# Shaping a minibinder against a Thermotoga rubrerythrin domain

An isoleucine on a target helix sat at the centre of this site, where two binder helices met it, with tyrosines and charged residues around it. The target was a rubrerythrin diiron-binding domain-containing protein from Thermotoga, and the binder had 79 residues. Every structure and every verdict on binding came from computation, not measurement.

Target sequence: MSMFSAKELLNIAVRVEKEGEEFYRKIAERFTQPDIKEFFSYMSRQEAEHARTFEKIGEEVGAKEETYLDMEDTEEYLKSFVEGKFFPSPEVMERYLKEKSVEEAIDFSISVEKETIIFYYEILELLKNEKARSLVKGIIEQEKQHVVKLLRIKGMIT

Starting binder: GQEEAEELIEAAADLVFILLLLLDEGVPDDEPVEELESSFEKLVEKFGRQDNPSDRARRRFAFLRALFAKLIRRFEARQ

Computed backbone of the complex, before any changes:
């Protein structure tokens, strides 16, 4: 049985947020519409802030606070999660951003945000520290707002 | 093909996401949860009929299926 510490999952969350920061920054750079550029620039800055918050949480939790997932399916889904990365390879990402419409980029962003929220609920399940839990809950609420904002923008361009 | 597998994965993620939101807000009635279960079983059947999906697609779907099952067990434990 594979076990993941809360710190290991928090380190993965930092990587996810940094990948999201880069993704949204690249989207902002590729579109010319000022409102779209500013929106994705804002999303990129929020992902950067979340990465710093997860780093801070990891420092407060420390290596000694370990939480194990004892459910029968835990090993399989954590393996697929850790190995499967949220964002495509650099080559696929470059082609995607060159070949996709604004609507397609928004749809992909919504999908990534939903998977990110799913992952952060799993982190919340493992955390015991109430300050860390409060910070993760705050990030989850902000990521939910990202989905709402992405859906609103999608509705405006259809 | 690969495009259909991706659509099934997105649908599975949607169902997991909805179930998470329902459970986060409280203990939902049985009927909405039963509808999500029925919908997820159909996705499992459709994904199982995919011809040679990529390793990445298989792992993502397995993750979502395992998580959905975990969330259902959490709902049942609250009953």
């Amino acid at each position: 049985m594979s076990m993941f510490s809360a710190k290991e999952l928090l380190n993965i969350a930092v990587r996810v947020e940094k990948e999201g920061e880069e993704f949204y920054r690249k989207i902002a750079e590729r579109f010319t519409q000022p409102d779209i550029k500013e929106f994705f620039s804002y999303m990129s800055r929020q992902e950067a802030e979340h990465a710093r918050t997860f780093e801070k949480i990891g420092e407060e939790v420390g290596a000694k606070e370990e939480t194990y997932l004892d459910m029968e399916d835990t090993e399989e889904y954590l393996k697929s999660f850790v190995e499967g990365k949220f964002f495509p390879s650099p080559e696929v990402m470059e082609r995607y951003l060159k070949e996709k419409s604004v609507e397609e980029a928004i749809d992909f962003s919504i999908s990534v945000e939903k998977e990110t929220i799913i992952f952060y609920y799993e982190i919340l399940e493992l955390l015991k520290n109430e300050k860390a839990r409060s910070l993760v809950k705050g990030i989850i609420e902000q990521e939910k707002q990202h989905v709402v904002k992405l859906l609103r923008i999608k509705g405006m361009i259809t | 093909g690969q495009e259909e597998a991706e659509e099934l994965i997105e649908a599975a993620a949607d169902l997991v996401f909805i179930l998470l939101l329902l459970l986060d807000e409280g203990v939902p009635d049985d009927e909405p949860v039963e509808e999500l279960e029925s919908s997820f079983e159909k996705l499992v059947e459709k994904f199982g009929r995919q011809d040679n999906p990529s390793d990445r697609a298989r792992r993502r779907f397995a993750f979502l299926r395992a998580l959905f099952a975990k969330l259902i067990r959490r709902f049942e434990a609250r009953q």

That isoleucine was the target's Ile118. Binder helix 1 rested against it through Val16 and Leu20, and helix 3 through Phe63. Each step below mutated the reference, meaning the best design up to that point.

## The contacts around target Ile118

In the first step, the binder was changed by Leu20→Ala and Arg74→Ser. What followed for predicted binding was severe impairment. Leu20 in helix 1 had packed against the target's Ile118 and Tyr121, while Arg74 in helix 3 had formed a salt bridge with its Glu125. The variant could not be placed reliably on the target, so its contacts were unknown and neither mutation could be singled out.

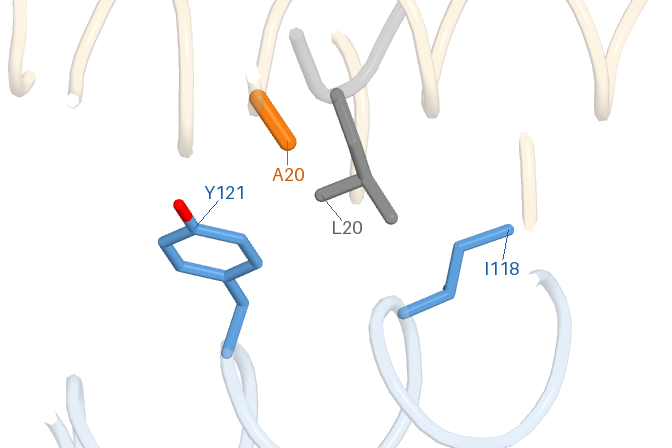
Leu20→Ala beside target Ile118 and Tyr121, with the old side chain in gray, the new one in orange and target residues in blue. Dashes in these pictures mark polar contacts in a single prediction; the text counts only contacts that most of the models share.

The variant with Phe63→Lys and Arg73→Phe, both in helix 3, was predicted to bind less tightly than the reference. Phe63 had lain against the target's Tyr77 and Ile118, whereas Arg73 had no steady partner. Again the binding geometry was uncertain. Trading a ring for a charge at a hydrophobic contact was a plausible cost, but it was not tested alone here.

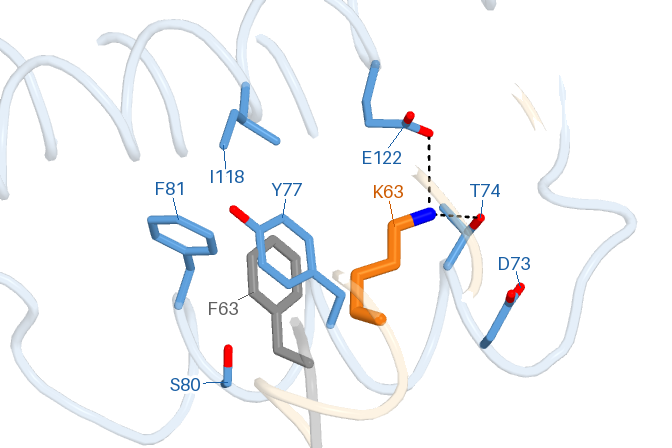
Phe63→Lys among target residues including Tyr77, Phe81, Ile118 and Glu122.

## Along helix 1 and across to helix 3

Predicted binding with Glu10→Tyr improved. The glutamate in helix 1 had only grazed the target's Ser111, but the tyrosine packed against both Ser111 and Phe108. An aromatic ring probably covered this surface better than a carboxylate, which prefers to stay in water. The variant became the reference.

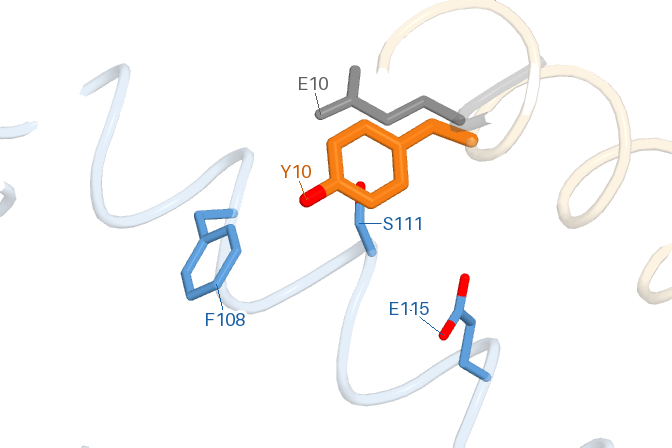
Glu10→Tyr with target Phe108, Ser111 and Glu115.

Next came Phe63→Arg, and the modelled result was impaired binding. In this reference, the phenylalanine lay against the target's Thr74 and Tyr77. Arginine kept the Tyr77 contact and added a salt bridge to target Glu122. The new ion pair apparently could not repay the loss of the ring's packing.

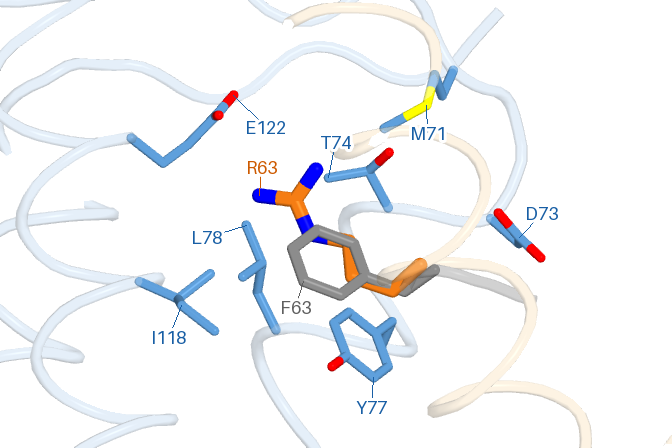
Phe63→Arg among target residues including Thr74, Tyr77, Ile118 and Glu122.

Taken alone, Phe17→His was expected to bind far less tightly than the reference. Phe17 in helix 1 had packed against the target's Lys114 and Ile117, and the variant had no dependable bound arrangement. Histidine is also aromatic but is smaller and more polar, which suggested that this spot needed a large nonpolar face.

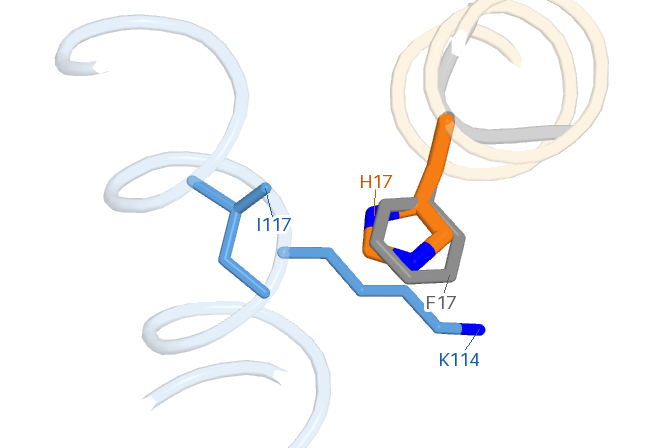
Phe17→His, laid onto the earlier design's pose, with target Lys114 and Ile117.

With Leu21→Trp and Ala62→Tyr, computed binding held about level, and the reference stayed. Tryptophan in helix 1 leaned on the target's Lys144 just as leucine had. In helix 3, Ala62 had brushed target Asp73, and the tyrosine found no lasting partner. The extra bulk was tolerated but reached nothing new.

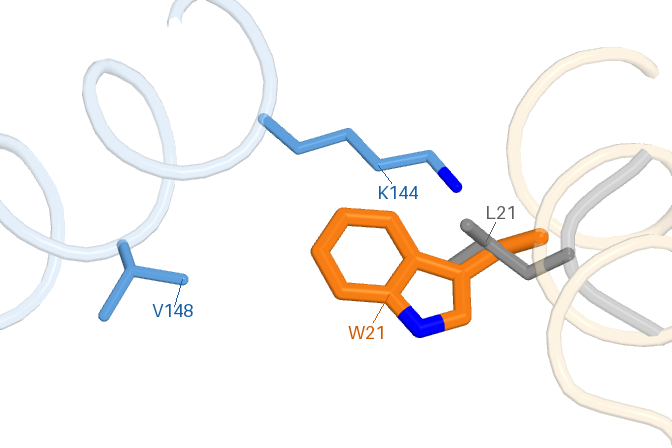
Leu21→Trp with target Lys144 and Val148.

The binder was then changed by Ala13→Thr and Pro32→Glu, and the prediction was enhanced binding. Ala13 in helix 1 had lightly touched the target's Glu115 and Ile118, and threonine extended that light contact to Lys114. Position 32, in helix 2, had no steady target contact before or after. Elsewhere, binder Glu25 gained a salt bridge to target Lys144, while also approaching the like-charged Glu141. These small changes did not clearly explain the gain or assign it to either mutation. Both were carried forward.

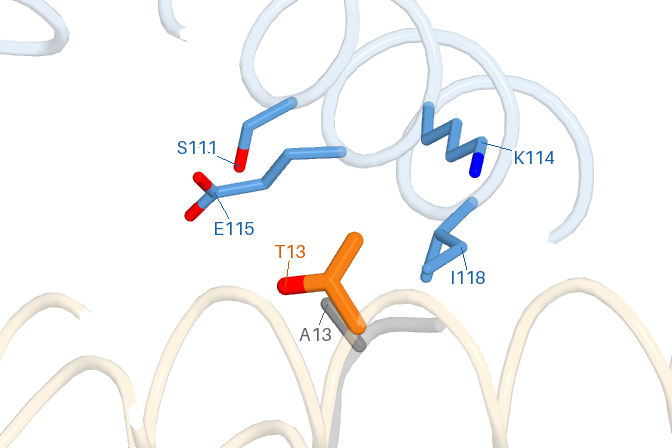
Ala13→Thr with target Ser111, Lys114, Glu115 and Ile118.

The Val16→Trp and Ala66→Leu variant was predicted to bind much less tightly than the reference. Valine in helix 1 had touched the target's Ile118, and tryptophan spread across Ile117 and Tyr121 as well. In helix 3, position 66 switched from target Asp73 to Met71. Although some other contacts formed, binder Tyr10 lost its packing on Ser111, Leu20 on Ile118, and Asp24 on Tyr121. The larger side chains may have pushed their neighbours out of place.

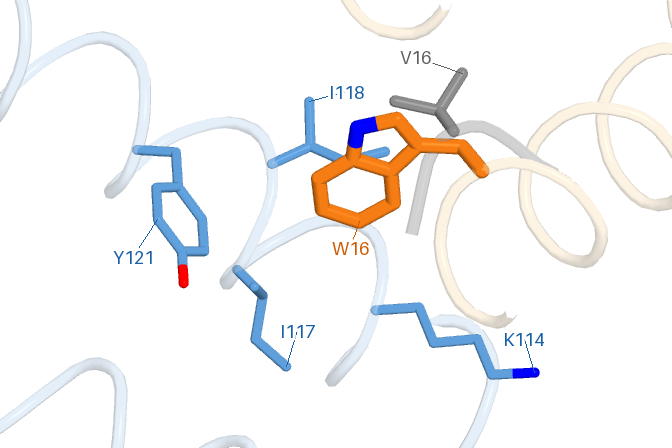
Val16→Trp with target Lys114, Ile117, Ile118 and Tyr121.

## Helix 3 and the target's glutamates

Modelled binding with Phe63→Glu and Lys70→Leu worsened sharply. Phe63 had covered the target's Thr74, Tyr77 and Ile118, whereas glutamate merely grazed Ser80. Lys70 had packed on target Met71 and paired with Glu122 and Glu125, but leucine only rested on Thr74. The whole binder shifted, and its Asp24 lost the salt bridge to target Lys144. Hydrophobic packing and charge pairing disappeared together, so either loss could have contributed.

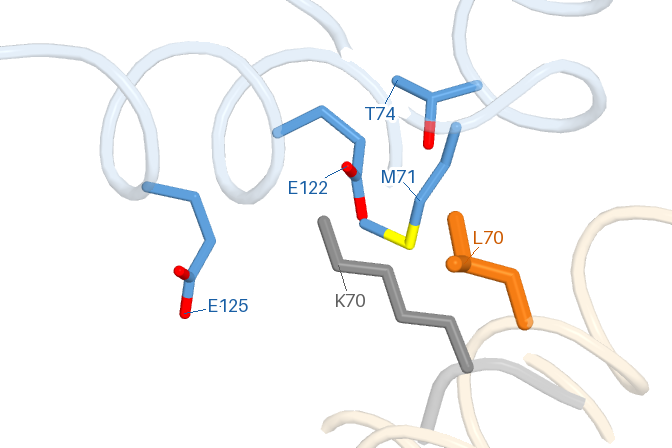
Lys70→Leu with target Met71, Thr74, Glu122 and Glu125.

Arg60→Gln and Arg74→Asn followed, with essentially no net effect on predicted binding, and were not kept. Glutamine preserved the packing of Arg60 against the target's Tyr77 and replaced its salt bridge to Glu115 with a hydrogen bond. Asparagine gave up the bridge from Arg74 to target Glu125 and found no substitute. Neither charge seemed essential in this setting.

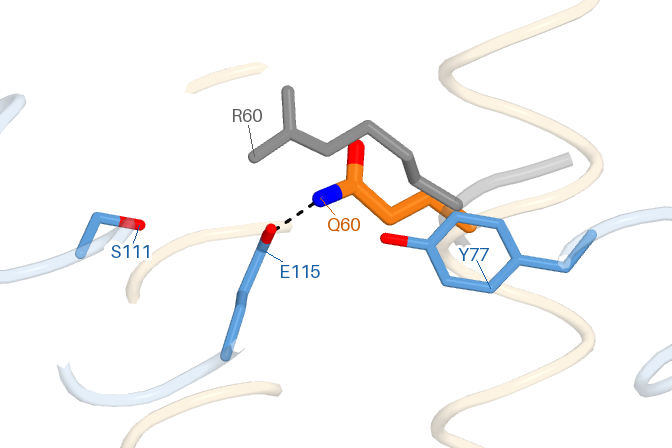
Arg60→Gln with target Tyr77, Ser111 and Glu115.

On its own, Leu67→Ala was expected to bind more tightly than the reference. The leucine in helix 3 had made only glancing contact with the target's Ile118 and Glu122, and alanine retained the touch on Ile118. Removing bulk that contributed little packing may have let the helix settle, though the contacts did not show this directly. The variant became the reference.

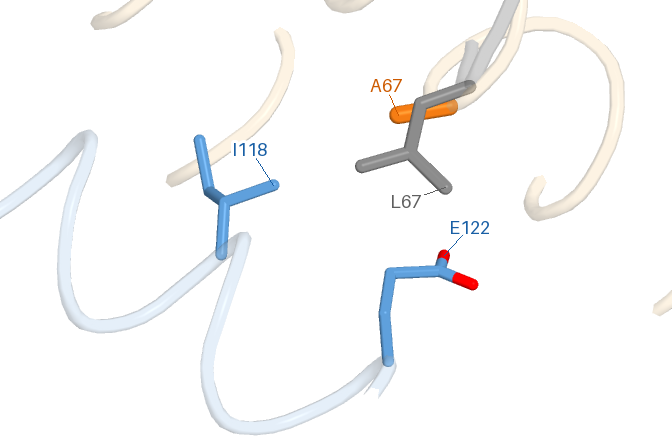
Leu67→Ala with target Ile118 and Glu122.

Computed binding with Lys70→Glu worsened. Lysine had formed salt bridges with the target's Glu122 and Glu125, while glutamate only skimmed Met71 and Glu122. Binder Arg74 also switched partners, from Glu125 to Glu122. This single mutation supported the inference that the acidic patch preferred a positive charge at position 70.

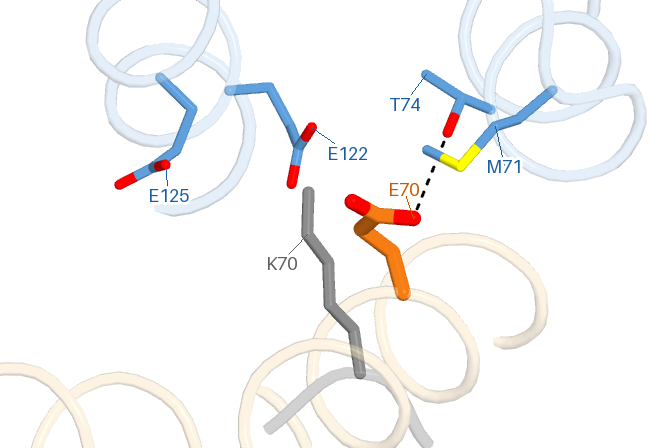
Lys70→Glu with target Met71, Thr74, Glu122 and Glu125.

## The hydrophobic centre and the target's aromatic loop

The binder was changed by Leu20→Lys and Leu64→Tyr, and the predicted consequence was a large impairment. Lysine kept the contact of Leu20 with the target's Tyr121 but lost Ile118. In helix 3, Leu64 had scarcely reached Ile118, whereas tyrosine packed against it and Glu115 and hydrogen-bonded to the latter. Meanwhile, binder Asp24 lost both its packing and its hydrogen bond with Tyr121. A charge near the hydrophobic centre, crowding by the new ring, or both may have been responsible.

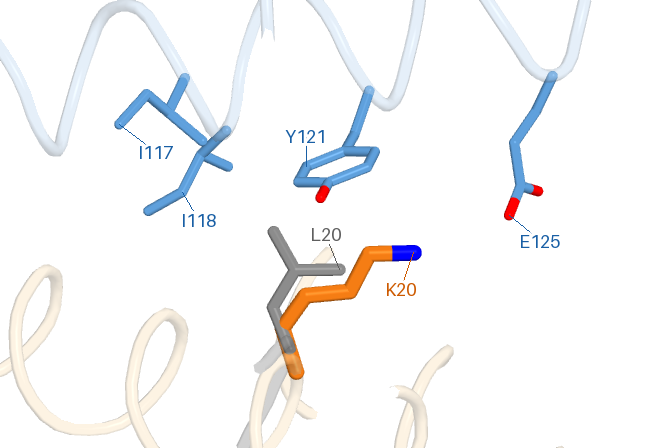
Leu20→Lys with target Ile117, Ile118, Tyr121 and Glu125.

The Phe17→Met and Ala67→Leu variant was modelled as binding far less tightly than the reference. Methionine still lay against the target's Lys114 and Ile117, and leucine regained its faint contact with Glu122 alongside Ile118. The contacts thus explained little. Restoring Leu67 undid an earlier gain, and a flexible methionine may have fitted less well than a flat ring, but their shares could not be separated.

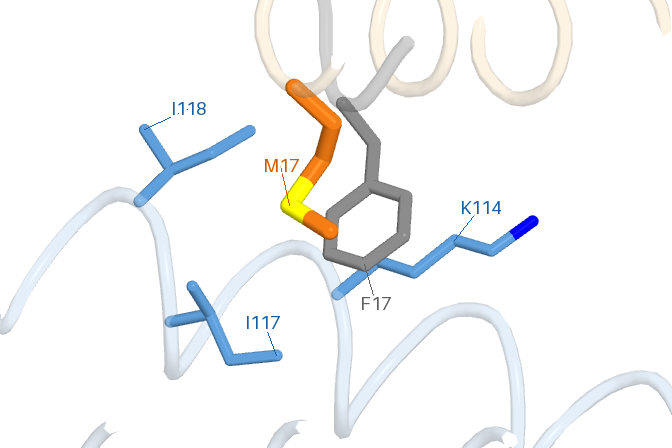
Phe17→Met with target Lys114, Ile117 and Ile118.

Predicted binding with Leu20→Ala and Arg56→Tyr improved greatly, and both mutations entered the reference. Arg56 in helix 3 had hydrogen-bonded to the backbone of the target's loop at Lys85 and Phe86. Tyrosine kept the bond to Phe86 and packed against Phe86, Phe87, Pro88 and Phe108, a cluster of rings well suited to an aromatic partner. Ala20 retained target Tyr121 but released Ile118, which binder Phe17 now reached. Binder Glu6 also gained a hydrogen bond to target Tyr96.

The loop packing was the most evident explanation, although neither mutation was tested alone. Leu20→Ala had also appeared in the first step, with the opposite outcome, so its value could not be read apart from its context.

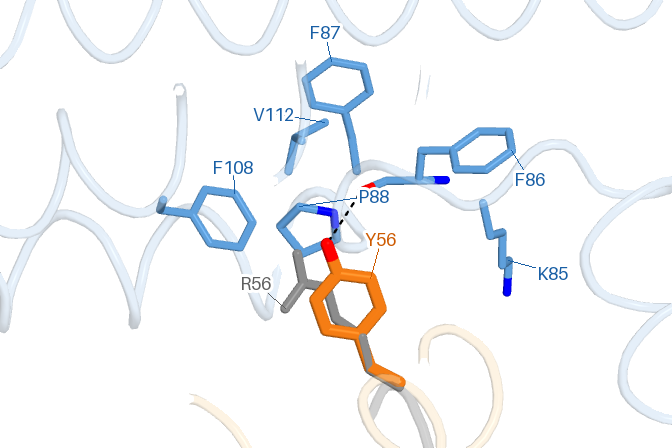
Arg56→Tyr, with the old binder laid onto the new pose, beside target residues including Phe86, Phe87, Pro88 and Phe108.

Phe17→Met was then combined with Arg73→Tyr, and the computed result was severely impaired binding. Methionine held the target's Lys114 and Ile117 but missed Ile118. Binder Arg73 had by now formed a salt bridge with target Asp70, whereas tyrosine only brushed target Asp73. Binder Ala20 also lost Tyr121, and Arg59 its backbone hydrogen bond to Ser80, although Tyr56 and Phe63 gained some packing. The result fitted a preference for phenylalanine at position 17, but the lost salt bridge could also have mattered.

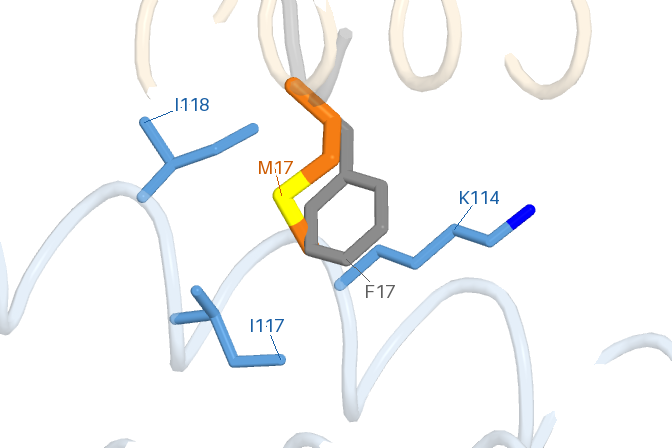
Phe17→Met with target Lys114, Ile117 and Ile118.

## The whole interface

The best design overall was the one completed by Leu20→Ala and Arg56→Tyr, which also carried Glu10→Tyr, Ala13→Thr, Pro32→Glu and Leu67→Ala. It was predicted to bind far better than the starting binder, with a confidently modelled interface.

Final binder: GQEEAEELIYAATDLVFILALLLDEGVPDDEEVEELESSFEKLVEKFGRQDNPSDYARRRFAFLRAAFAKLIRRFEARQ

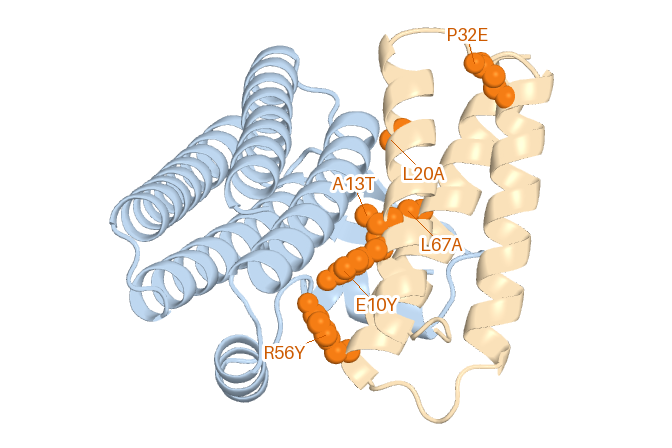
The final complex, with the target in pale blue, the binder in pale orange and side chains that differ from the start as orange spheres.

The predictions favoured an interface carried by aromatic side chains. Binder Phe17 covered the target's Lys114, Ile117 and Ile118, while Phe63 met Tyr77, Phe86, Ile118 and Phe119. Tyr10 and Tyr56 extended the packing to target Phe108 and the loop from Phe86 to Pro88. Near these rings, the best design used compact residues: Thr13, Val16, Ala20, Ala66 and Ala67.

Around that centre, the models favoured complementary charge, most clearly a lysine at binder position 70, which finally paired with target Asp73. Binder Asp14 paired with target Lys114, and Asp24 held Tyr121 and Lys144. The arginines at positions 60 and 74 appeared more replaceable.

The predictions argued against histidine at position 17, a charge at 63, glutamate at 70 and leucine at 67. Less directly, because they were tested only alongside other mutations, they also disfavoured methionine at 17, lysine at 20 and added bulk at 16, 64 or 66.